Antibody mutations at the surface of a response regulatory domain

The target is a response regulatory domain-containing protein from Gammaproteobacteria.

Target sequence: MNDNTNIIIVDDDPAHIALVKRNLSKCGLAKNITTFNSGQQVLDFVYNKGEFAEQSPPQQILILLDINMPGINGIEVLKTLKNQVASQHIPVIMLTTSDDPAEIDTCFQLGCNAYLVKPVEHQQFAEKIQELGHFLTATQIPRFVS

Starting antibody Fv, with its heavy (H:) and light (L:) chains each numbered sequentially: VH: QVQLQESGPGLVAPSQSLSITCTVSGFSLTSYAVNWVRQPPGKGLEWLGMIYPKGSTNYNSALKSRLSISKDNSKSQVFLKMNSLHTDDTARYYCARLSLGILGYWGQGTTVTVSS VL: DIVLTQSPASLSASVGETVTITCRASGNIDFFLAWYQQKQGKSPQLLVYYEDNLADGVPSRFSGSGSGTQYSLKINSLQPDDFGSYYCQHEENGIVTFGGGTKLEIK

Every structure and outcome here is predicted by a model, and none is measured experimentally.

The first mutant, H:K54M, has a strongly negative predicted effect. The lysine, in CDR-H2, forms a salt bridge with target D99 (target residues carry no prefix). Methionine has a similar reach but no charge, and the model finds no reliable placement for the antibody. The charge pair therefore probably helps anchor the complex, and the starting design remains the baseline.

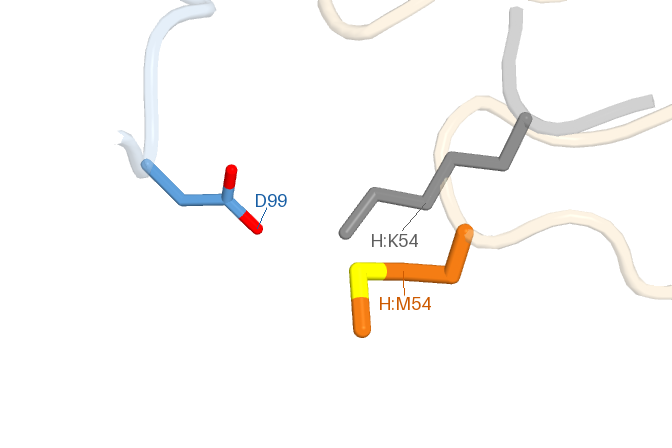
H:K54M beside target D99, with the old side chain in gray, the new one in orange and the target in blue. Each close-up shows one of several predicted models, with close polar atoms joined by dashes; a bond that most other predictions lack is treated as absent in the text.

H:S31R + L:D30L comes out far behind in the prediction. In the baseline, H:S31 of CDR-H1 grazes target N68 and T97, while L:D30 of CDR-L1 pairs with K26. The mutant has no dependable structure. Crowding by the long arginine or loss of the salt bridge could be responsible.

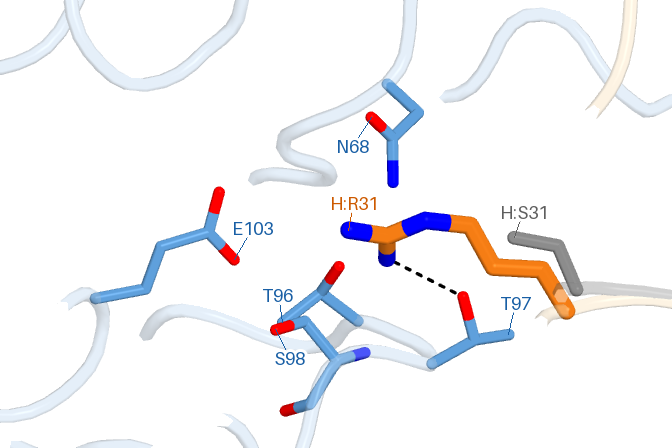
H:S31R with target N68, T97 and neighboring residues.

With L:Y50D, predicted binding is essentially unchanged. This CDR-L2 tyrosine lies against target A15, A18 and L19 and shares a backbone hydrogen bond with R22. Aspartate gives up the alanines, keeps L19 and the hydrogen bond, and adds a salt bridge to R22. Elsewhere, packing grows around T97 and V120 and thins around L19 and H122. The trades appear to cancel, and the mutation is not kept.

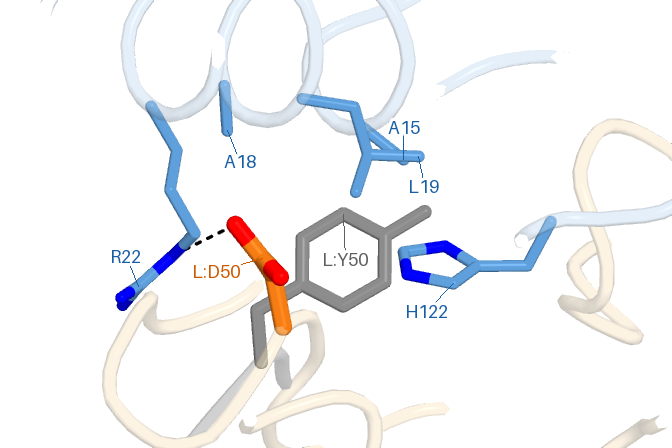
L:Y50D among target A15, A18, L19 and R22.

L:F32Y + L:E91I is a better predicted binder and becomes the baseline. The CDR-L1 tyrosine rests on target L19 and H122, as phenylalanine did. In CDR-L3, isoleucine exchanges hydrogen bonds to H122 for packing and removes a negative charge near E121. Meanwhile L:D30 switches from K26 to R22, which loses its salt bridges with L:E51 and L:D52. These contacts do not establish which mutation supplies the gain.

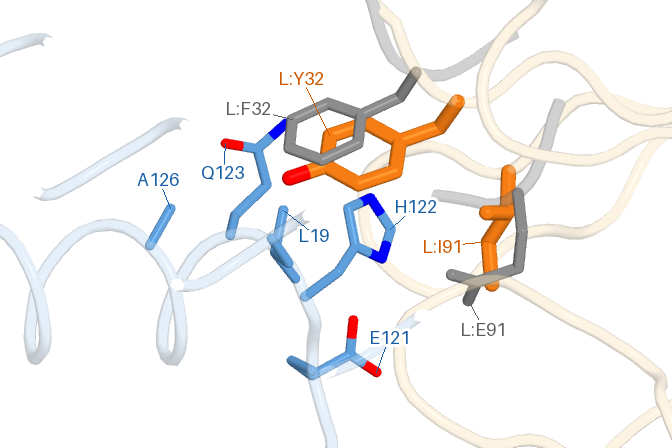
L:F32Y + L:E91I with target L19, E121 and H122.

H:Y32R + L:Y49I comes out about level in the prediction and is set aside. The CDR-H1 tyrosine only brushes target T97, whereas arginine forms a salt bridge with D13, which H:R97 and H:S99 also engage. The light-chain framework residue moves its contact from A15 to P14, and L:D30 releases R22. The added polar contacts bring no evident net benefit.

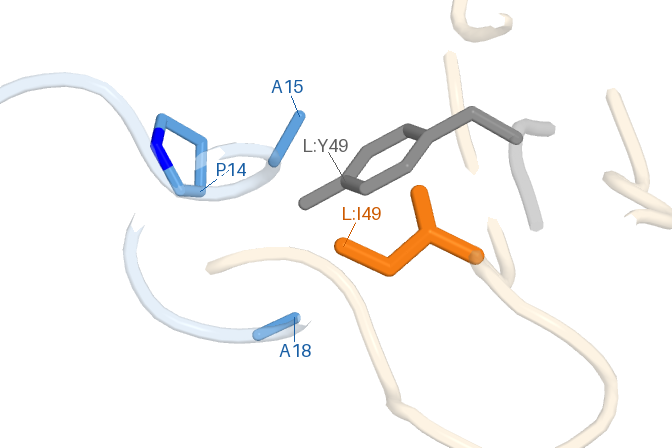
L:Y49I near target P14, A15 and A18.

At the same positions, H:Y32F + L:Y49D is heavily disfavored by the calculation. No trustworthy complex emerges. Phenylalanine removes just a hydroxyl from a residue at the edge of target T97, while aspartate replaces the ring lying on A15 with a charge. A carboxylate beside that nonpolar surface seems the likelier cause, although the pair does not isolate it.

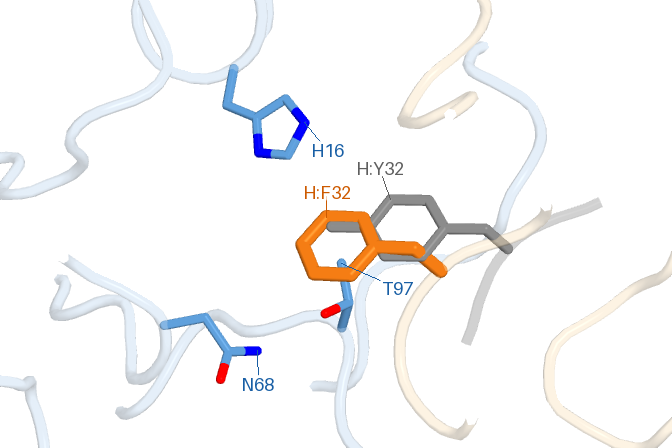
H:Y32F with target H16, N68 and T97.

H:Y52P + H:L100A leaves predicted binding about where it was, and the baseline stands. Proline gives up the CDR-H2 tyrosine's packing against target V120 and E121 and its hydrogen bond to E121. In CDR-H3, leucine nestles among H16, L19, H122 and F125, a patch that alanine scarcely reaches. The contacts do not explain why so much can be removed at so little cost.

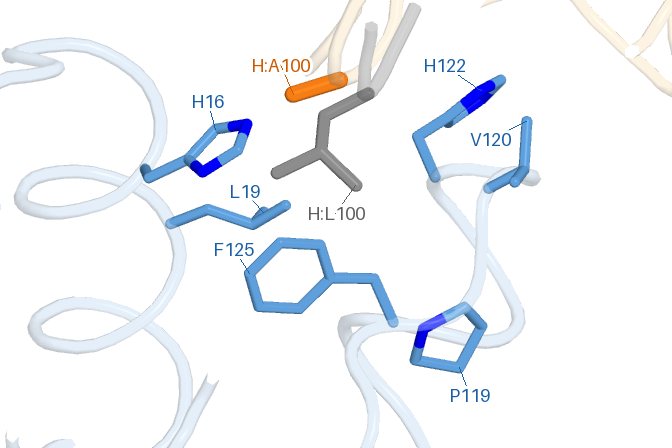
H:L100A facing target H16, L19, H122 and F125.

For H:L100E + L:F31W, predicted binding is sharply reduced. The model cannot settle on a bound arrangement. Glutamate would bring a charge into the leucine's largely nonpolar site by target L19 and F125, which may cost more than leaving it underfilled. Tryptophan could also crowd L19 and R22, where the CDR-L1 phenylalanine sits.

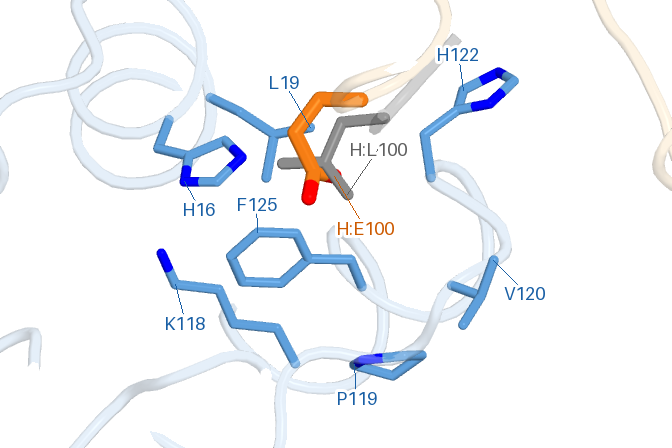
H:L100E with target H16, L19, H122, F125 and nearby residues.

L:Y50W is a much poorer predicted binder. Tyrosine covers target A15 and A18 in this baseline, while tryptophan meets A15 and L19 and the antibody shifts. H:L100 loses H122, L:F31 loses L19, and the salt bridge from L:D30 to R22 breaks. Since the smaller aspartate is tolerated in the starting design, the trouble is plausibly the bulk of the indole against the helix.

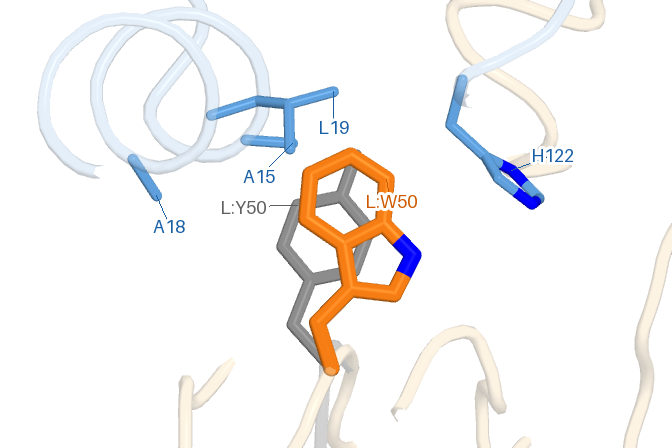
L:Y50W beside target A15, A18 and L19.

The calculation strongly disfavors H:Y52R + L:Y32Q. The mutations remove one ring from target V120 and E121 and another from L19 and H122, leaving the docking uncertain. H:Y52 has already been replaced without evident cost, so suspicion falls on the incoming arginine or on the loss of the flat light-chain ring.

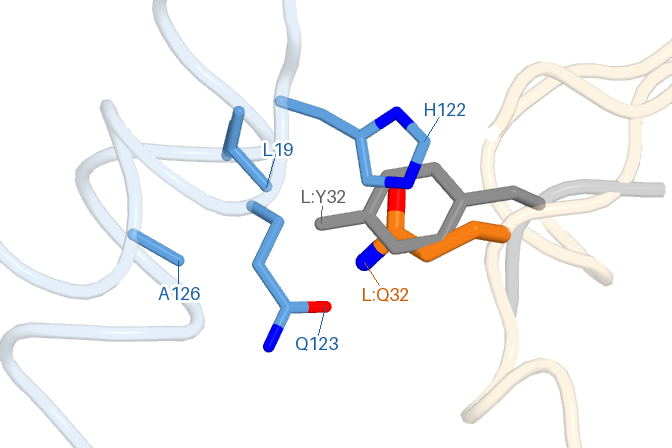
L:Y32Q with target L19, H122, Q123 and A126.

With H:G104F, predicted binding is greatly improved, and this mutant becomes the baseline. The CDR-H3 glycine makes no lasting contact, whereas phenylalanine lies against target P14 and A15. Next to them, D13 gains hydrogen bonds from H:Y32 and H:S99 and a salt bridge from H:R97. In exchange, H:S99 leaves H16, L:Y49 leaves A15 and L:D30 leaves R22. Proline and alanine offer a good nonpolar seat for an aromatic ring, and covering it probably also steadies the polar groups around D13.

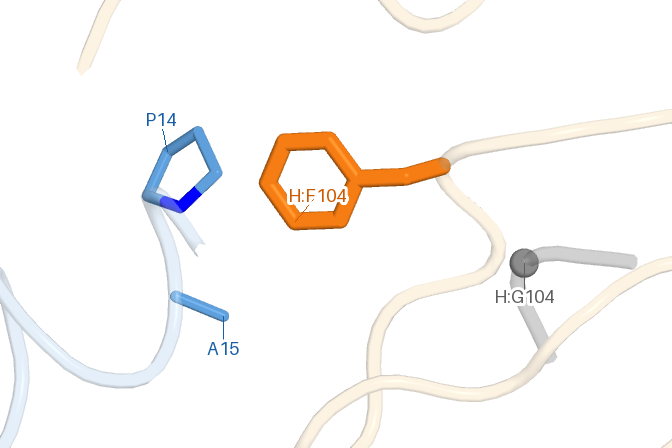
H:G104F beside target P14 and A15.

H:Y32S + H:G101K falls far behind in the prediction. Serine is probably too short to keep the tyrosine's hydrogen bond to target D13, and lysine adds length and charge where a CDR-H3 glycine skims H122. Either could hurt, and there is no reliable structure to distinguish them.

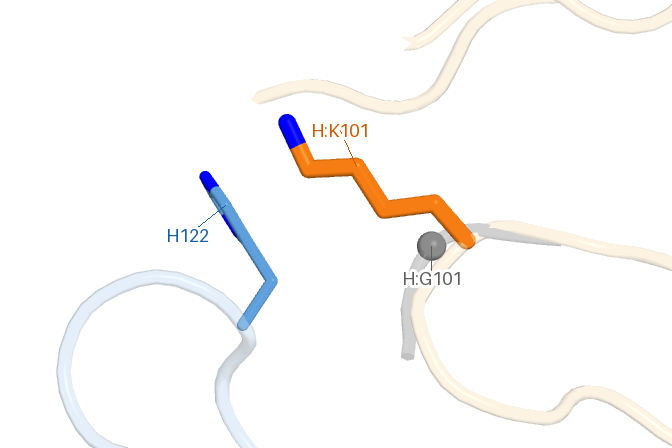
H:G101K near target H122.

The predicted effect of H:F104H + L:Y32H is large and negative. The heavy-chain histidine loses the packing on target P14 and A15 and only grazes D13, which parts from H:Y32 and H:R97. The light-chain histidine touches and hydrogen-bonds to H122 but loses L19. Added packing at T97 and V120 does not compensate, suggesting that at least one site prefers a larger, less polar ring.

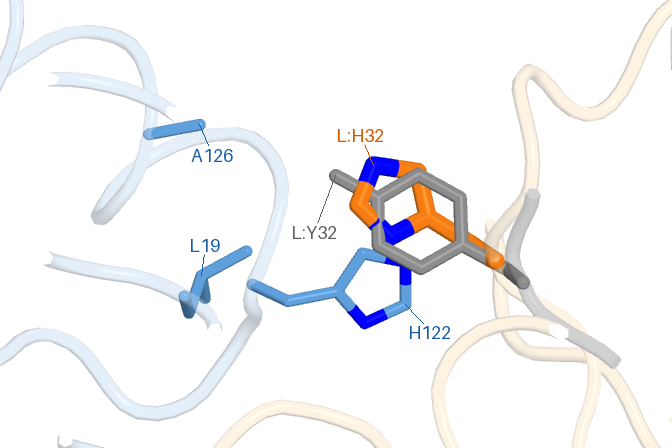
L:Y32H with target L19, H122 and A126.

H:S31L + H:S99N reduces predicted binding, though less severely. Leucine replaces a hydrogen bond to target T97 with nonpolar contact. Asparagine in CDR-H3 keeps the serine's hydrogen bond to D13, but H:Y32 and H:R97 lose their hold on that aspartate, and L:Y50 loses L19. One or both small serines may leave room for these neighbors to approach.

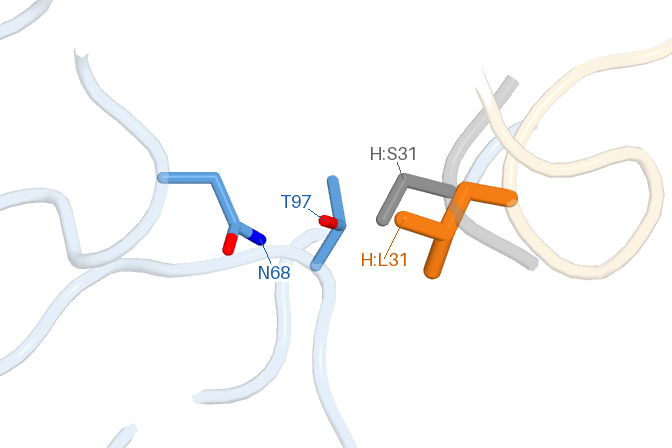
H:S31L beside target N68 and T97.

H:G101K + H:F104T is a far poorer predicted binder. Lysine now lies along target H122, while threonine retains P14 but leaves A15 to H:I102. Contacts from H:Y32 to D13, H:Y52 to V120 and L:Y32 to L19 disappear. The result fits a need for the phenyl ring, but the lysine also appears in another strongly disfavored mutant and may share the blame.

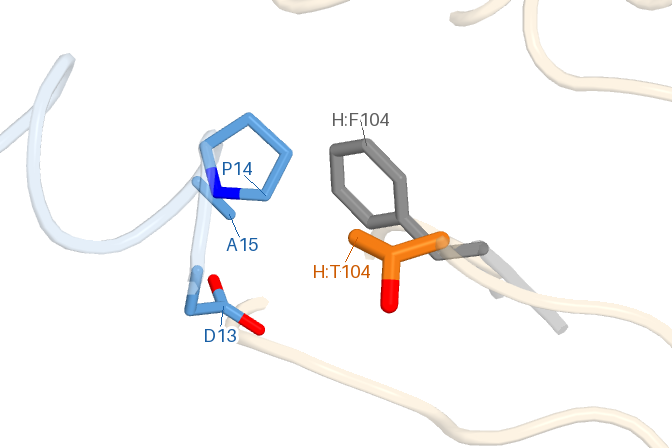
H:F104T with target D13, P14 and A15.

Predicted binding drops steeply with H:Y32N + H:L100I. Asparagine loses the hydrogen bond to target D13 and finds no stable partner, and H:S31 lets go of T97. Isoleucine keeps the leucine's contacts except for A15. Because even alanine is tolerated there in an earlier pair, the missing tyrosine is the more likely cause, though isoleucine's branching could matter.

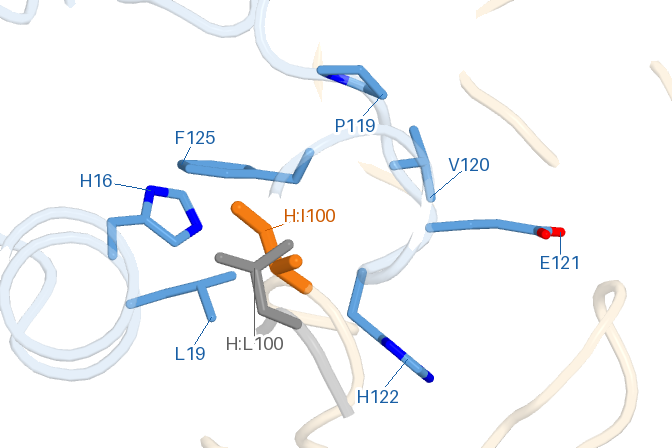
H:L100I among target H16, L19, H122 and F125.

H:Y52E + L:I91E comes out ahead in the prediction and is carried forward. The heavy-chain glutamate gives up target V120 and makes no persistent contact. On the light chain, isoleucine has only a glancing contact with H122 in this baseline, and restoring glutamate recovers the hydrogen bonds to it, despite the like charge of nearby E121. H:S99 also regains H16. These bonds may explain the gain, but neither mutation is tested alone, and the opposite exchange, L:E91I, also belongs to a favored pair.

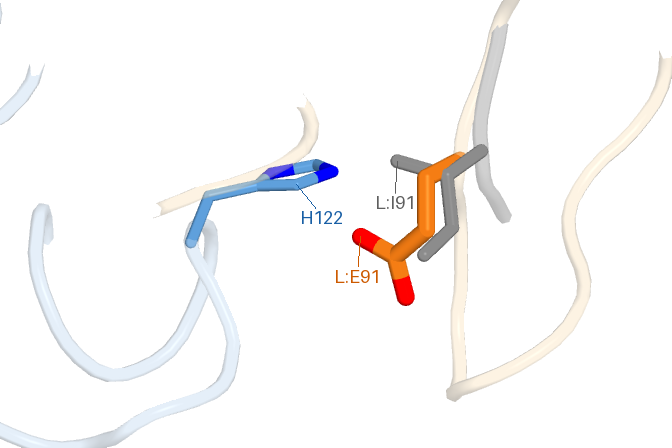
L:I91E beside target H122.

The best design overall is thus H:Y52E + H:G104F + L:F32Y, with L:E91 back as it began. It is a far better predicted binder than the starting antibody, and its interface is modelled with confidence.

Final sequences: VH: QVQLQESGPGLVAPSQSLSITCTVSGFSLTSYAVNWVRQPPGKGLEWLGMIEPKGSTNYNSALKSRLSISKDNSKSQVFLKMNSLHTDDTARYYCARLSLGILFYWGQGTTVTVSS VL: DIVLTQSPASLSASVGETVTITCRASGNIDFYLAWYQQKQGKSPQLLVYYEDNLADGVPSRFSGSGSGTQYSLKINSLQPDDFGSYYCQHEENGIVTFGGGTKLEIK

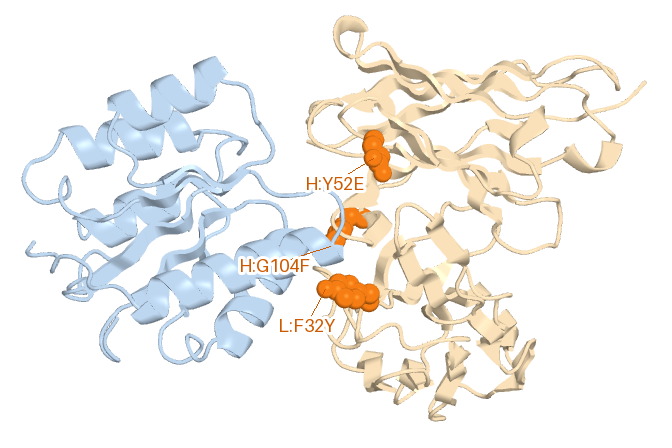
The whole final complex, with the target in pale blue, the antibody in pale orange and side chains that differ from the start as orange spheres.

Against this target, the predictions favor nonpolar cover for the helix bearing P14, A15 and L19, with polar anchors on nearby loops. The clearest gain is the phenyl ring of H:F104 on P14 and A15. L:F31, L:Y32, L:Y49 and L:Y50 extend that cover, and H:L100 spans the patch from L19 to F125, although its full size appears dispensable. The favored polar arrangement has a positive H:K54 opposite D99, a small hydrogen-bonding H:S31 at T97, and H:Y32, H:R97 and H:S99 gathered around D13. L:E91 hydrogen-bonds to H122, though isoleucine also serves there, and heavy position 52 needs no ring.

The predictions argue against removing the charge of H:K54 or enlarging L:Y50 to tryptophan. On the less certain evidence of paired mutations, they also discourage acids in place of H:L100 or L:Y49, lysine in place of H:G101, larger residues at H:S31, and smaller polar replacements for the rings of H:Y32, H:F104 and L:Y32.